# Fitting a minibinder to a DUF192 surface

The site on this DUF192 domain-containing protein from Nostocales mixes aromatic rings and aliphatic side chains with charged residues and exposed backbone. A binder has to cover the greasy parts without crowding them or stranding polar groups.

Target sequence: MFCLSFKINPYVIALKTTQVIGPVLGLSLIFGVVGNWYLQNSPQQLPLKYQLTRAKQTIYLELAEKPEELYKGLKFRSDLAKNKGMLFNLGRQYKNVGFWMYQVKIPLDIIYLNDGVVTKVVNNAIPCSKQPCSIYYATSATHVLELRAGQANQLHIQSGVKLKLSKHNSGVRSQGSGAMP

Starting minibinder, 92 residues: MESAFARFAVALARGDLEEVKKVIAEVKDESDFTEEDEEIILEAVAKIREDGDYELSDEEVEAMLKLFPKYPEAFQKDENGKYRVPPFGAAF

The predicted pose of the binder on its target:
């Protein structure tokens, strides 16, 4: 009779390990999902690559060009200074382009540009937190300029105006010249 | 995630066939999305590349919604009753 073949069952150890690992993996997946949701629902900050000069004012412009940048725009931004805006480089001329205010928290002026010439101004576009949101269409654009609401009027921006857009000299402290970075 | 639809919407609007193919390959896992649906979308991309003012058909929008069922509001008719490519800033 063999009485000494008793060993601790590794299945019991595996069960306890699985019971601990399972909840830890579940929490890690939930944390990853919540973390990703938070990043998706936060504002972006883009380099100030351009500036608008008009009516004795200079407006510094973030440049959106990549798909993710164009899509996010000014969403979730809680404030936009009067001397700041966003320039959207659409990457081609569109004969019909739409913008909306979904998940934008502040009212904006939406200015459609074809080669720097204003083709349409939407003054005081209203924030929209929940679908369906209105789509603001324009019939010719290569770029879109978004400013704090009221700035289009203050800057005398209307259809047919050619805007002066130039590269911004960010990061040059000691030079003071118009040199490009 | 939001970047897949953003990539699709921008690629569609640009008529960028290769980027649209790439996004489709990354996100197609839908039981209802077929090879015919993919062909419909890719033909629409080619038409948009030829004519940047191309109006999407109901069939083309339906195929795109099978791929992105969470974005029905991005495929609204304009003031003239015409489907256009999704608007910029249409996020998820």
């Amino acid at each position: 009779m063999f009485c000494l073949s008793f060993k601790i069952n590794p299945y019991v150890i595996a069960l306890k390990t699985t019971q601990v690992i399972g909840p830890v993996l579940g929490l890690s997946l939930i944390f990853g999902v919540v973390g990703n949701w938070y990043l998706q629902n936060s504002p972006q900050q883009l380099p100030l690559k351009y500036q608008l000069t008009r009516a004795k004012q200079t407006i510094y412009l973030e440049l959106a060009e990549k798909p993710e940048e164009l899509y996010k725009g000014l969403k979730f931004r809680s404030d936009l200074a009067k001397n700041k805006g966003m320039l959207f480089n659409l990457g081609r001329q569109y004969k019909n382009v739409g913008f909306w205010m979904y998940q934008v928290k502040i009212p904006l002026d939406i200015i459609y540009l074809n080669d720097g010439v204003v083709t349409k101004v939407v003054n005081n576009a209203i924030p929209c937190s929940k679908q369906p949101c209105s789509i603001y269409y324009a019939t010719s654009a290569t770029h879109v300029l978004e400013l704090r609401a009221g700035q289009a009027n203050q800057l005398h921006i209307q259809s047919g105006v050619k805007l002066k857009l130039s590269k911004h000299n960010s990061g040059v402290r000691s030079q003071g010249s118009g040199a490009m970075p | 995630m939001e970047s897949a639809f953003a990539r699709f919407a921008v690629a569609l609007a640009r008529g960028d066939l290769e980027e649209v193919k790439k996004v489709i390959a990354e996100v197609k896992d839908e039981s209802d999305f077929t090879e015919e649906d993919e062909e419909i979308i890719l033909e629409a991309v080619a038409k948009i590349r030829e004519d940047g003012d191309y109006e999407l058909s109901d069939e083309e929008v339906e195929a795109m919604l099978k791929l992105f069922p969470k974005y029905p509001e991005a495929f609204q008719k304009d003031e003239n009753g015409k489907y256009r490519v999704p608007p910029f800033g249409a996020a998820f």

Every structure and every change in binding here is computed, not measured. Each step makes substitutions in the working design, the best binder so far, and is compared with it.

## The tail loop and the first helix

Step 1 changes A to P at position 91, where the tail loop rests on target Y71. Relative to the working design, predicted binding is unchanged. The proline lies against target W100 instead, apparently trading one ring for another, and is not kept.

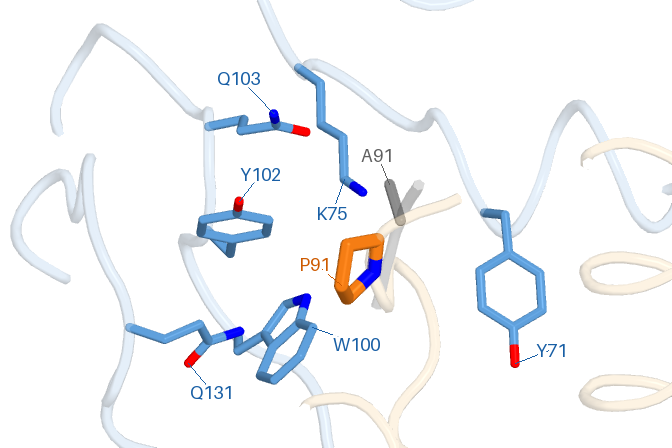
A to P at position 91 near target Y71 and W100, with the old side chain gray, the new one orange and target residues blue. Throughout, dashed lines are the polar contacts of just the one model drawn; a bond that most other predictions lack is treated as absent in the text.

Step 2 pairs F to L at position 5, against target Y71, with F to D at position 88. Binder F88 nestles among target L70, L90, Y94, V97 and F99, and its backbone hydrogen-bonds to target G98. Here predicted binding worsens, with no reliable placement of the binder. Burying a carboxylate in that greasy pocket is probably costly, though either substitution could contribute.

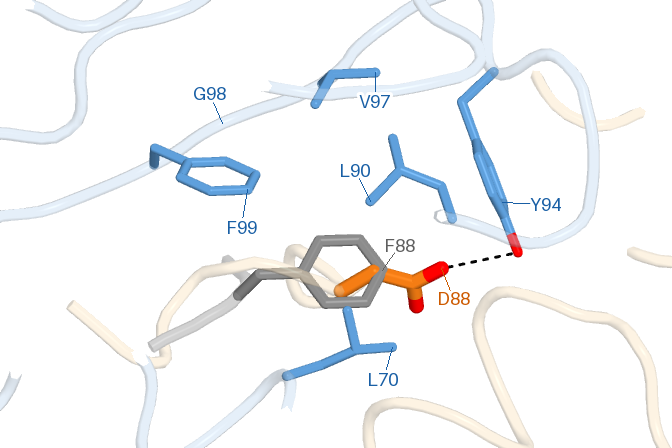
F to D at position 88, among target L70, L90, Y94, V97 and F99.

Step 3 makes R to K at position 14 and P to S at position 87. The arginine hydrogen-bonds to target L90's backbone and touches target R92; the proline contacts target G98, W100 and I135. Under this variant, binding is expected to be unaffected. The binder shifts, its lysine meeting target R92 and Y94 and its serine retaining G98. New contacts may offset lost ones.

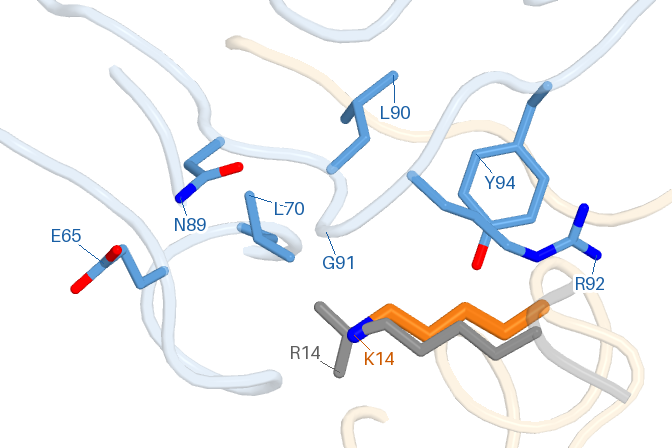
R to K at position 14, near target L90, R92 and Y94.

Step 4 combines A to L at position 6, A to M at position 13 and R to K at position 84, which touch target Y71, Y94, and N96 with Y137, respectively. Together they impair predicted binding, leaving the pose uncertain. Larger side chains may crowd the helix face, but no single cause is isolated.

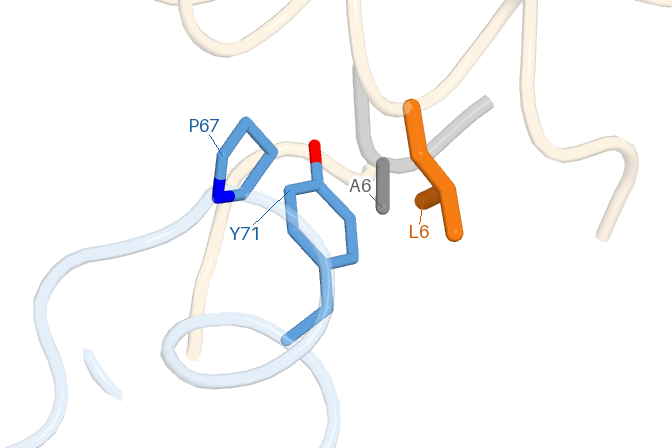
A to L at position 6, beside target P67 and Y71.

Step 5 changes E to N at position 2, which grazes target Q40. Modelled binding stays level. Asparagine also only brushes Q40, perhaps why losing the charge matters little, and contacts gained elsewhere bring no advantage.

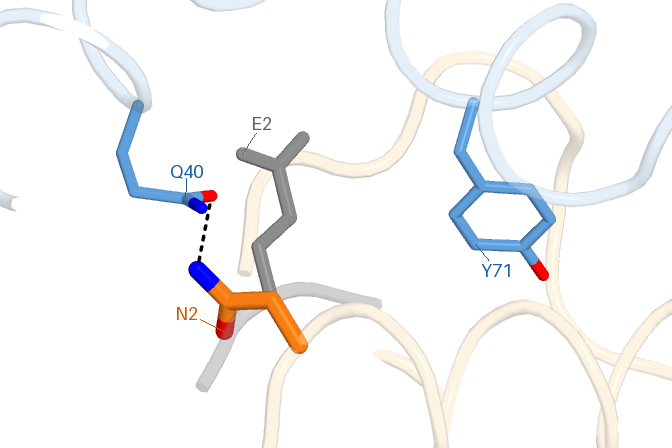
E to N at position 2, near target Q40 and Y71.

Step 6 tries A to I at position 90, against target Y71 and W100. Predicted binding holds. Isoleucine reaches the target's F88 and F99, seemingly an even exchange of hydrophobic partners.

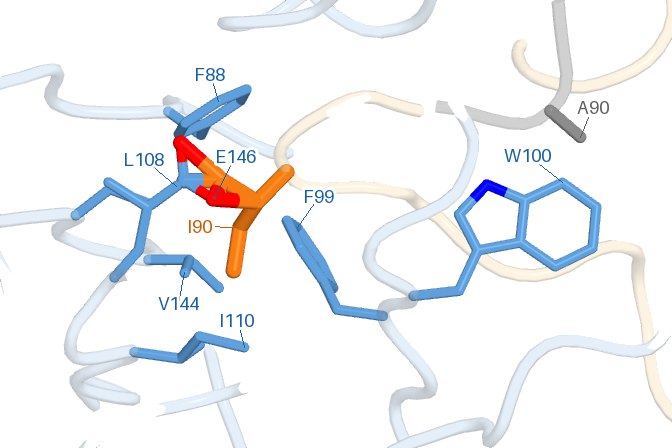
A to I at position 90 near target F88, F99 and W100, with the old binder laid onto the new pose.

Step 7 changes A to T at position 13, against target Y94. The interaction is expected to be unaffected. Threonine scarcely meets the ring, but binder R14 now packs there, possibly compensating.

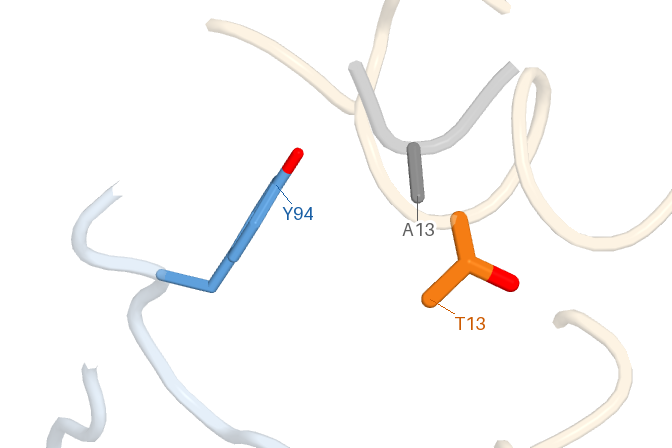
A to T at position 13, beside target Y94.

Step 8 brings R to F at position 7, R to I at position 14 and Q to V at position 76. Binder R7 lies on target P67, R14 bonds to target L90's backbone, and Q76 bonds to target C133's backbone while touching I135. The trio impairs predicted binding, and no trustworthy pose emerges. Nonpolar side chains cannot make those hydrogen bonds, a plausible but unproven cause.

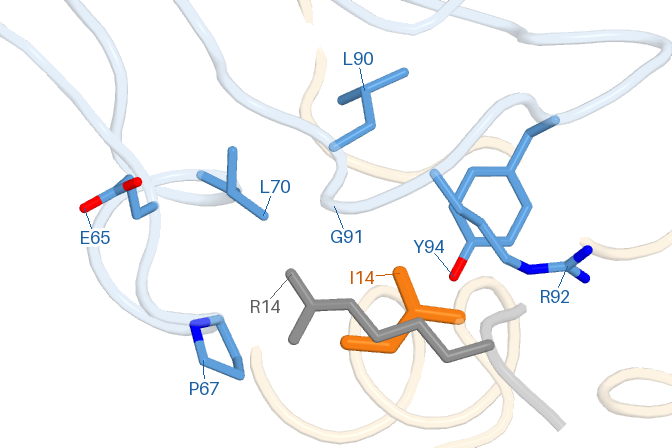
R to I at position 14, near target L90, R92 and Y94.

## The pocket and its surroundings

Step 9 makes A to V at position 6 and A to V at position 91, both on target Y71, plus F to I at position 88 in the pocket. Predicted binding deteriorates, without a dependable pose. Isoleucine is greasy but may not fill the ring's space; the valines could also interfere.

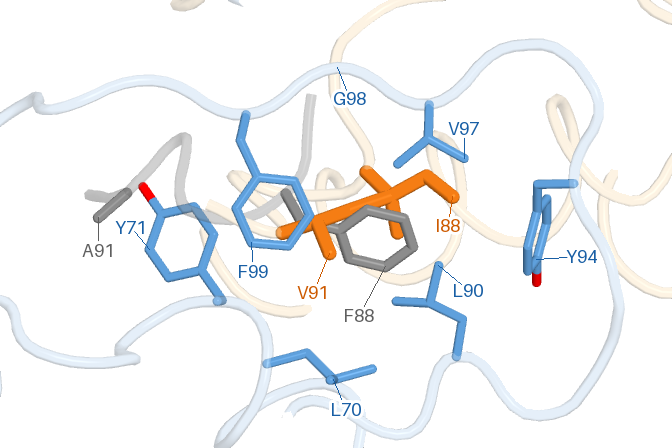
F to I at position 88 and A to V at position 91, near target Y71, Y94 and F99.

Step 10 pairs E to G at position 73, against target Q131, with A to S at position 90, against target Y71 and W100. Computed binding holds. Both new residues only skim those neighbours, suggesting that neither original side chain is essential.

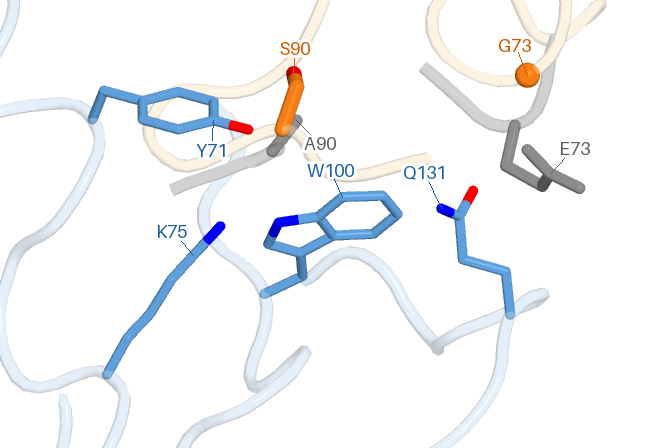
A to S at position 90 and E to G at position 73, with target Y71, K75, W100 and Q131.

Step 11 combines A to Y at position 6, on target Y71, with F to A at position 88 in the pocket. The interaction is predicted to be disfavoured, and its geometry is unresolved. Alanine would leave the pocket largely empty, while tyrosine may crowd the helix.

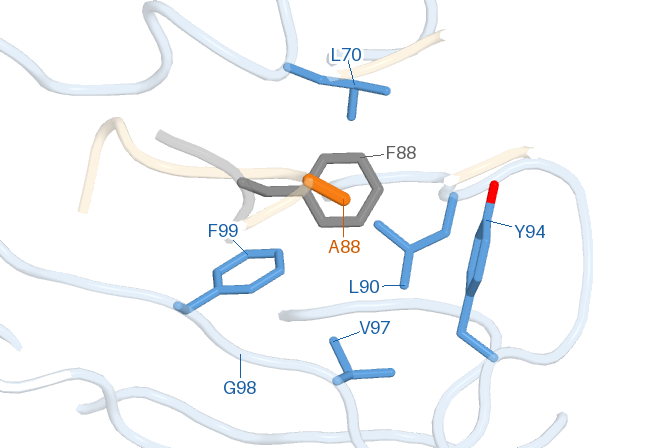
F to A at position 88, among target L70, L90, Y94, V97 and F99.

Step 12 again makes A to Y at position 6, now with P to S at position 87, which rests on target G98, W100 and I135. This pair impairs predicted binding and yields no convincing pose. Since the serine is tolerated in step 3, suspicion falls on the bulky tyrosine.

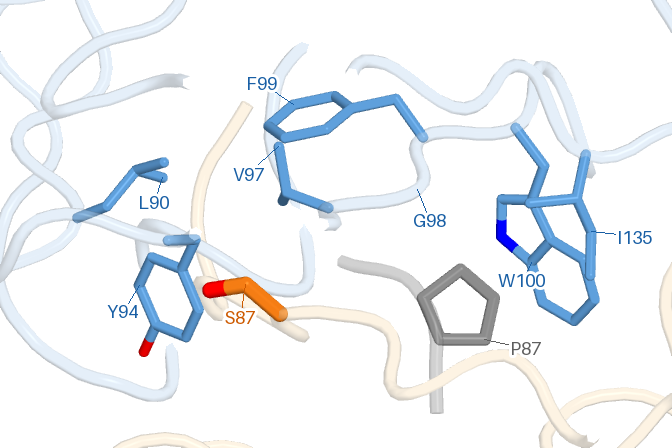
P to S at position 87 near target G98, W100 and I135, with the variant laid onto the earlier design's pose.

## The binder's loops and chain ends

Step 13 makes E to G at position 73 alone, removing the side chain that touches target Q131. Predicted binding persists unchanged. Glycine hydrogen-bonds to Q131 through its backbone, so the glutamate looks dispensable. The working design is still the starting sequence.

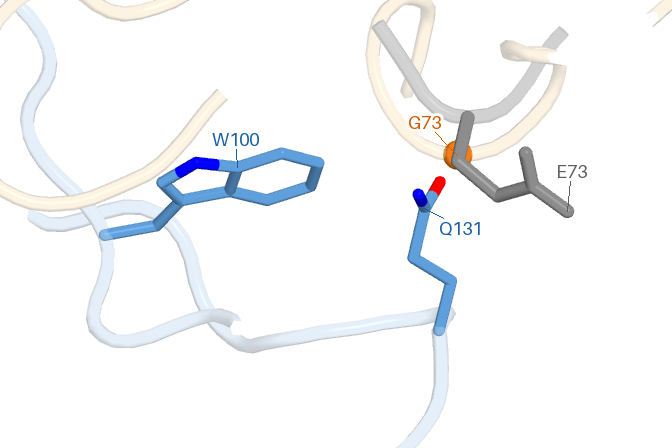
E to G at position 73, near target W100 and Q131.

Step 14 changes G to A at position 52, a loop residue with no consistent target contact. Here predicted binding improves. The new methyl packs against target R92 and Y94, while binder R14 and I48 gain hydrogen bonds. Alanine probably fills a small gap and may steady the loop. This becomes the working design.

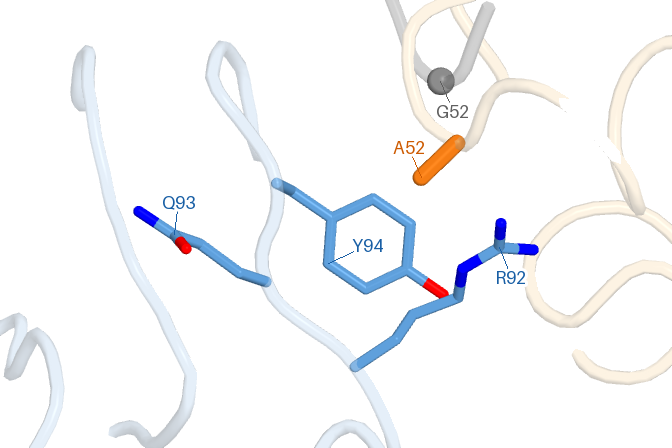
G to A at position 52, beside target R92, Q93 and Y94.

Step 15 pairs A to P at position 74, which has no regular partner, with F to S at position 92, now lying on target Y71 and W100. Under this variant, the interaction is predicted to be strongly favoured. The binder shifts: proline packs on target W100, and serine tucks against the target's F88, F99 and E146. Proline may brace its loop while the smaller terminal residue lets the tail settle, but their contributions cannot be separated. Both are carried forward.

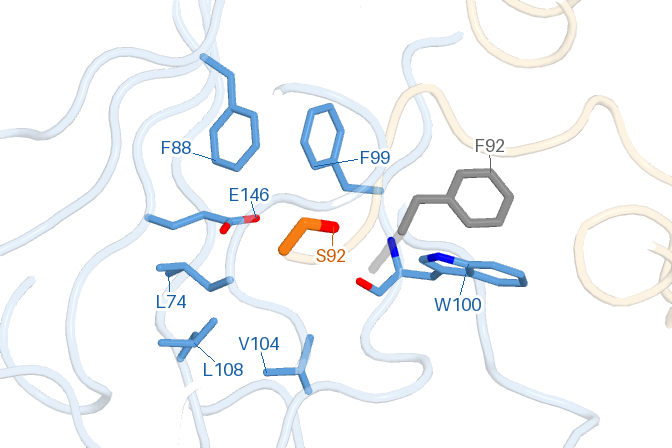
F to S at position 92 near target F88, F99, W100 and E146, with the old binder laid onto the new pose.

Step 16 makes E to Y at position 2, S to K at position 3 and D to E at position 58. Binder E2 now touches target Q40, S3 hydrogen-bonds to target E68, and D58 has no steady partner. Together they improve predicted binding. Tyrosine spreads across target Q40, Y71 and K72, lysine only grazes E68, and position 58 remains unengaged. The ring's broader packing is the likeliest explanation, though it is not tested alone. All three join the working design.

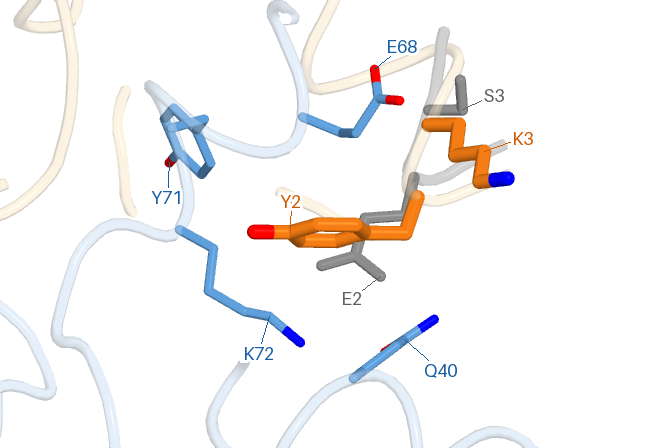
E to Y at position 2 and S to K at position 3, with target Q40, E68, Y71 and K72.

Step 17 combines V to L at position 10, G to V at position 89 and A to K at position 90. Binder V10 packs on target P67 and L70. G89 pairs backbones with target W100, and A90 does so with target Y71 while touching K75. Predicted binding deteriorates sharply. Leucine retains only P67, valine meets Y71 and lysine lies on target F99. Both backbone pairings vanish, as does binder A91's with W100. Added bulk plausibly displaces the tail, although no substitution can be blamed individually.

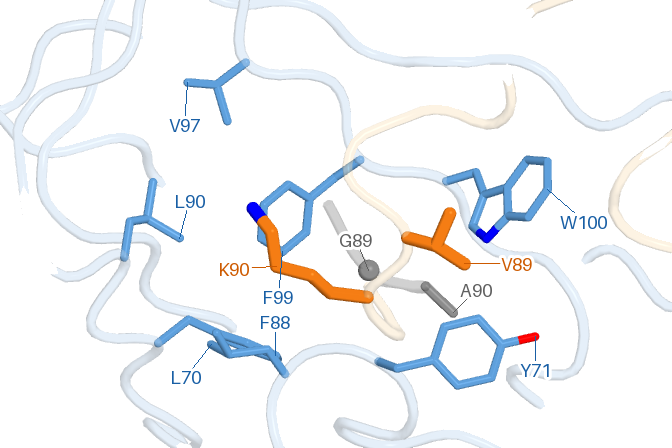
A to K at position 90 and G to V at position 89, near target Y71, F99 and W100.

## What this target wants

The best design comes from step 16, with a confidently modelled interface and predicted binding far better than the start's.

Final sequence: MYKAFARFAVALARGDLEEVKKVIAEVKDESDFTEEDEEIILEAVAKIREDADYELSEEEVEAMLKLFPKYPEPFQKDENGKYRVPPFGAAS

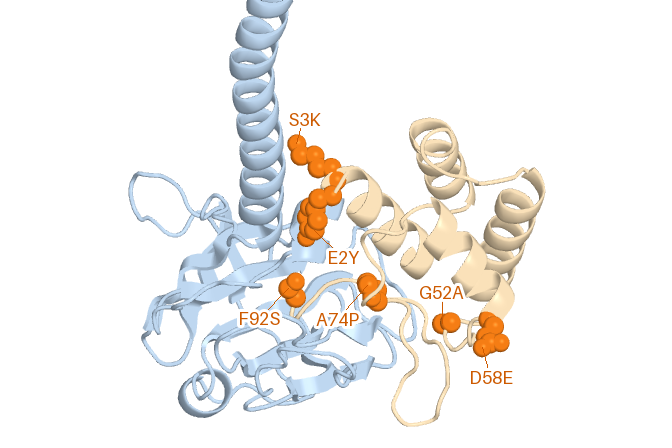
The final complex, with the target pale blue, the binder pale orange and side chains that differ from the start as orange spheres.

The predictions favor a tail anchored by binder F88 in the pocket of target L90, Y94, V97 and F99. Compact residues at binder positions 89 to 92 let the backbone hydrogen-bond to target Y71, W100 and E146. On the first helix, they favor binder Y2, F5 and a small A6 around target Y71, V10 against target P67 and L70, and a hydrogen-bond donor at position 14. Alanine at binder position 52 helps on its own, while P74, against target W100, helps as a pair with S92.

The changes to avoid, all inferred from combined substitutions, are replacing binder F88, enlarging position 6, stripping polar groups from positions 14 and 76 together, and crowding positions 89 and 90 in the settled tail.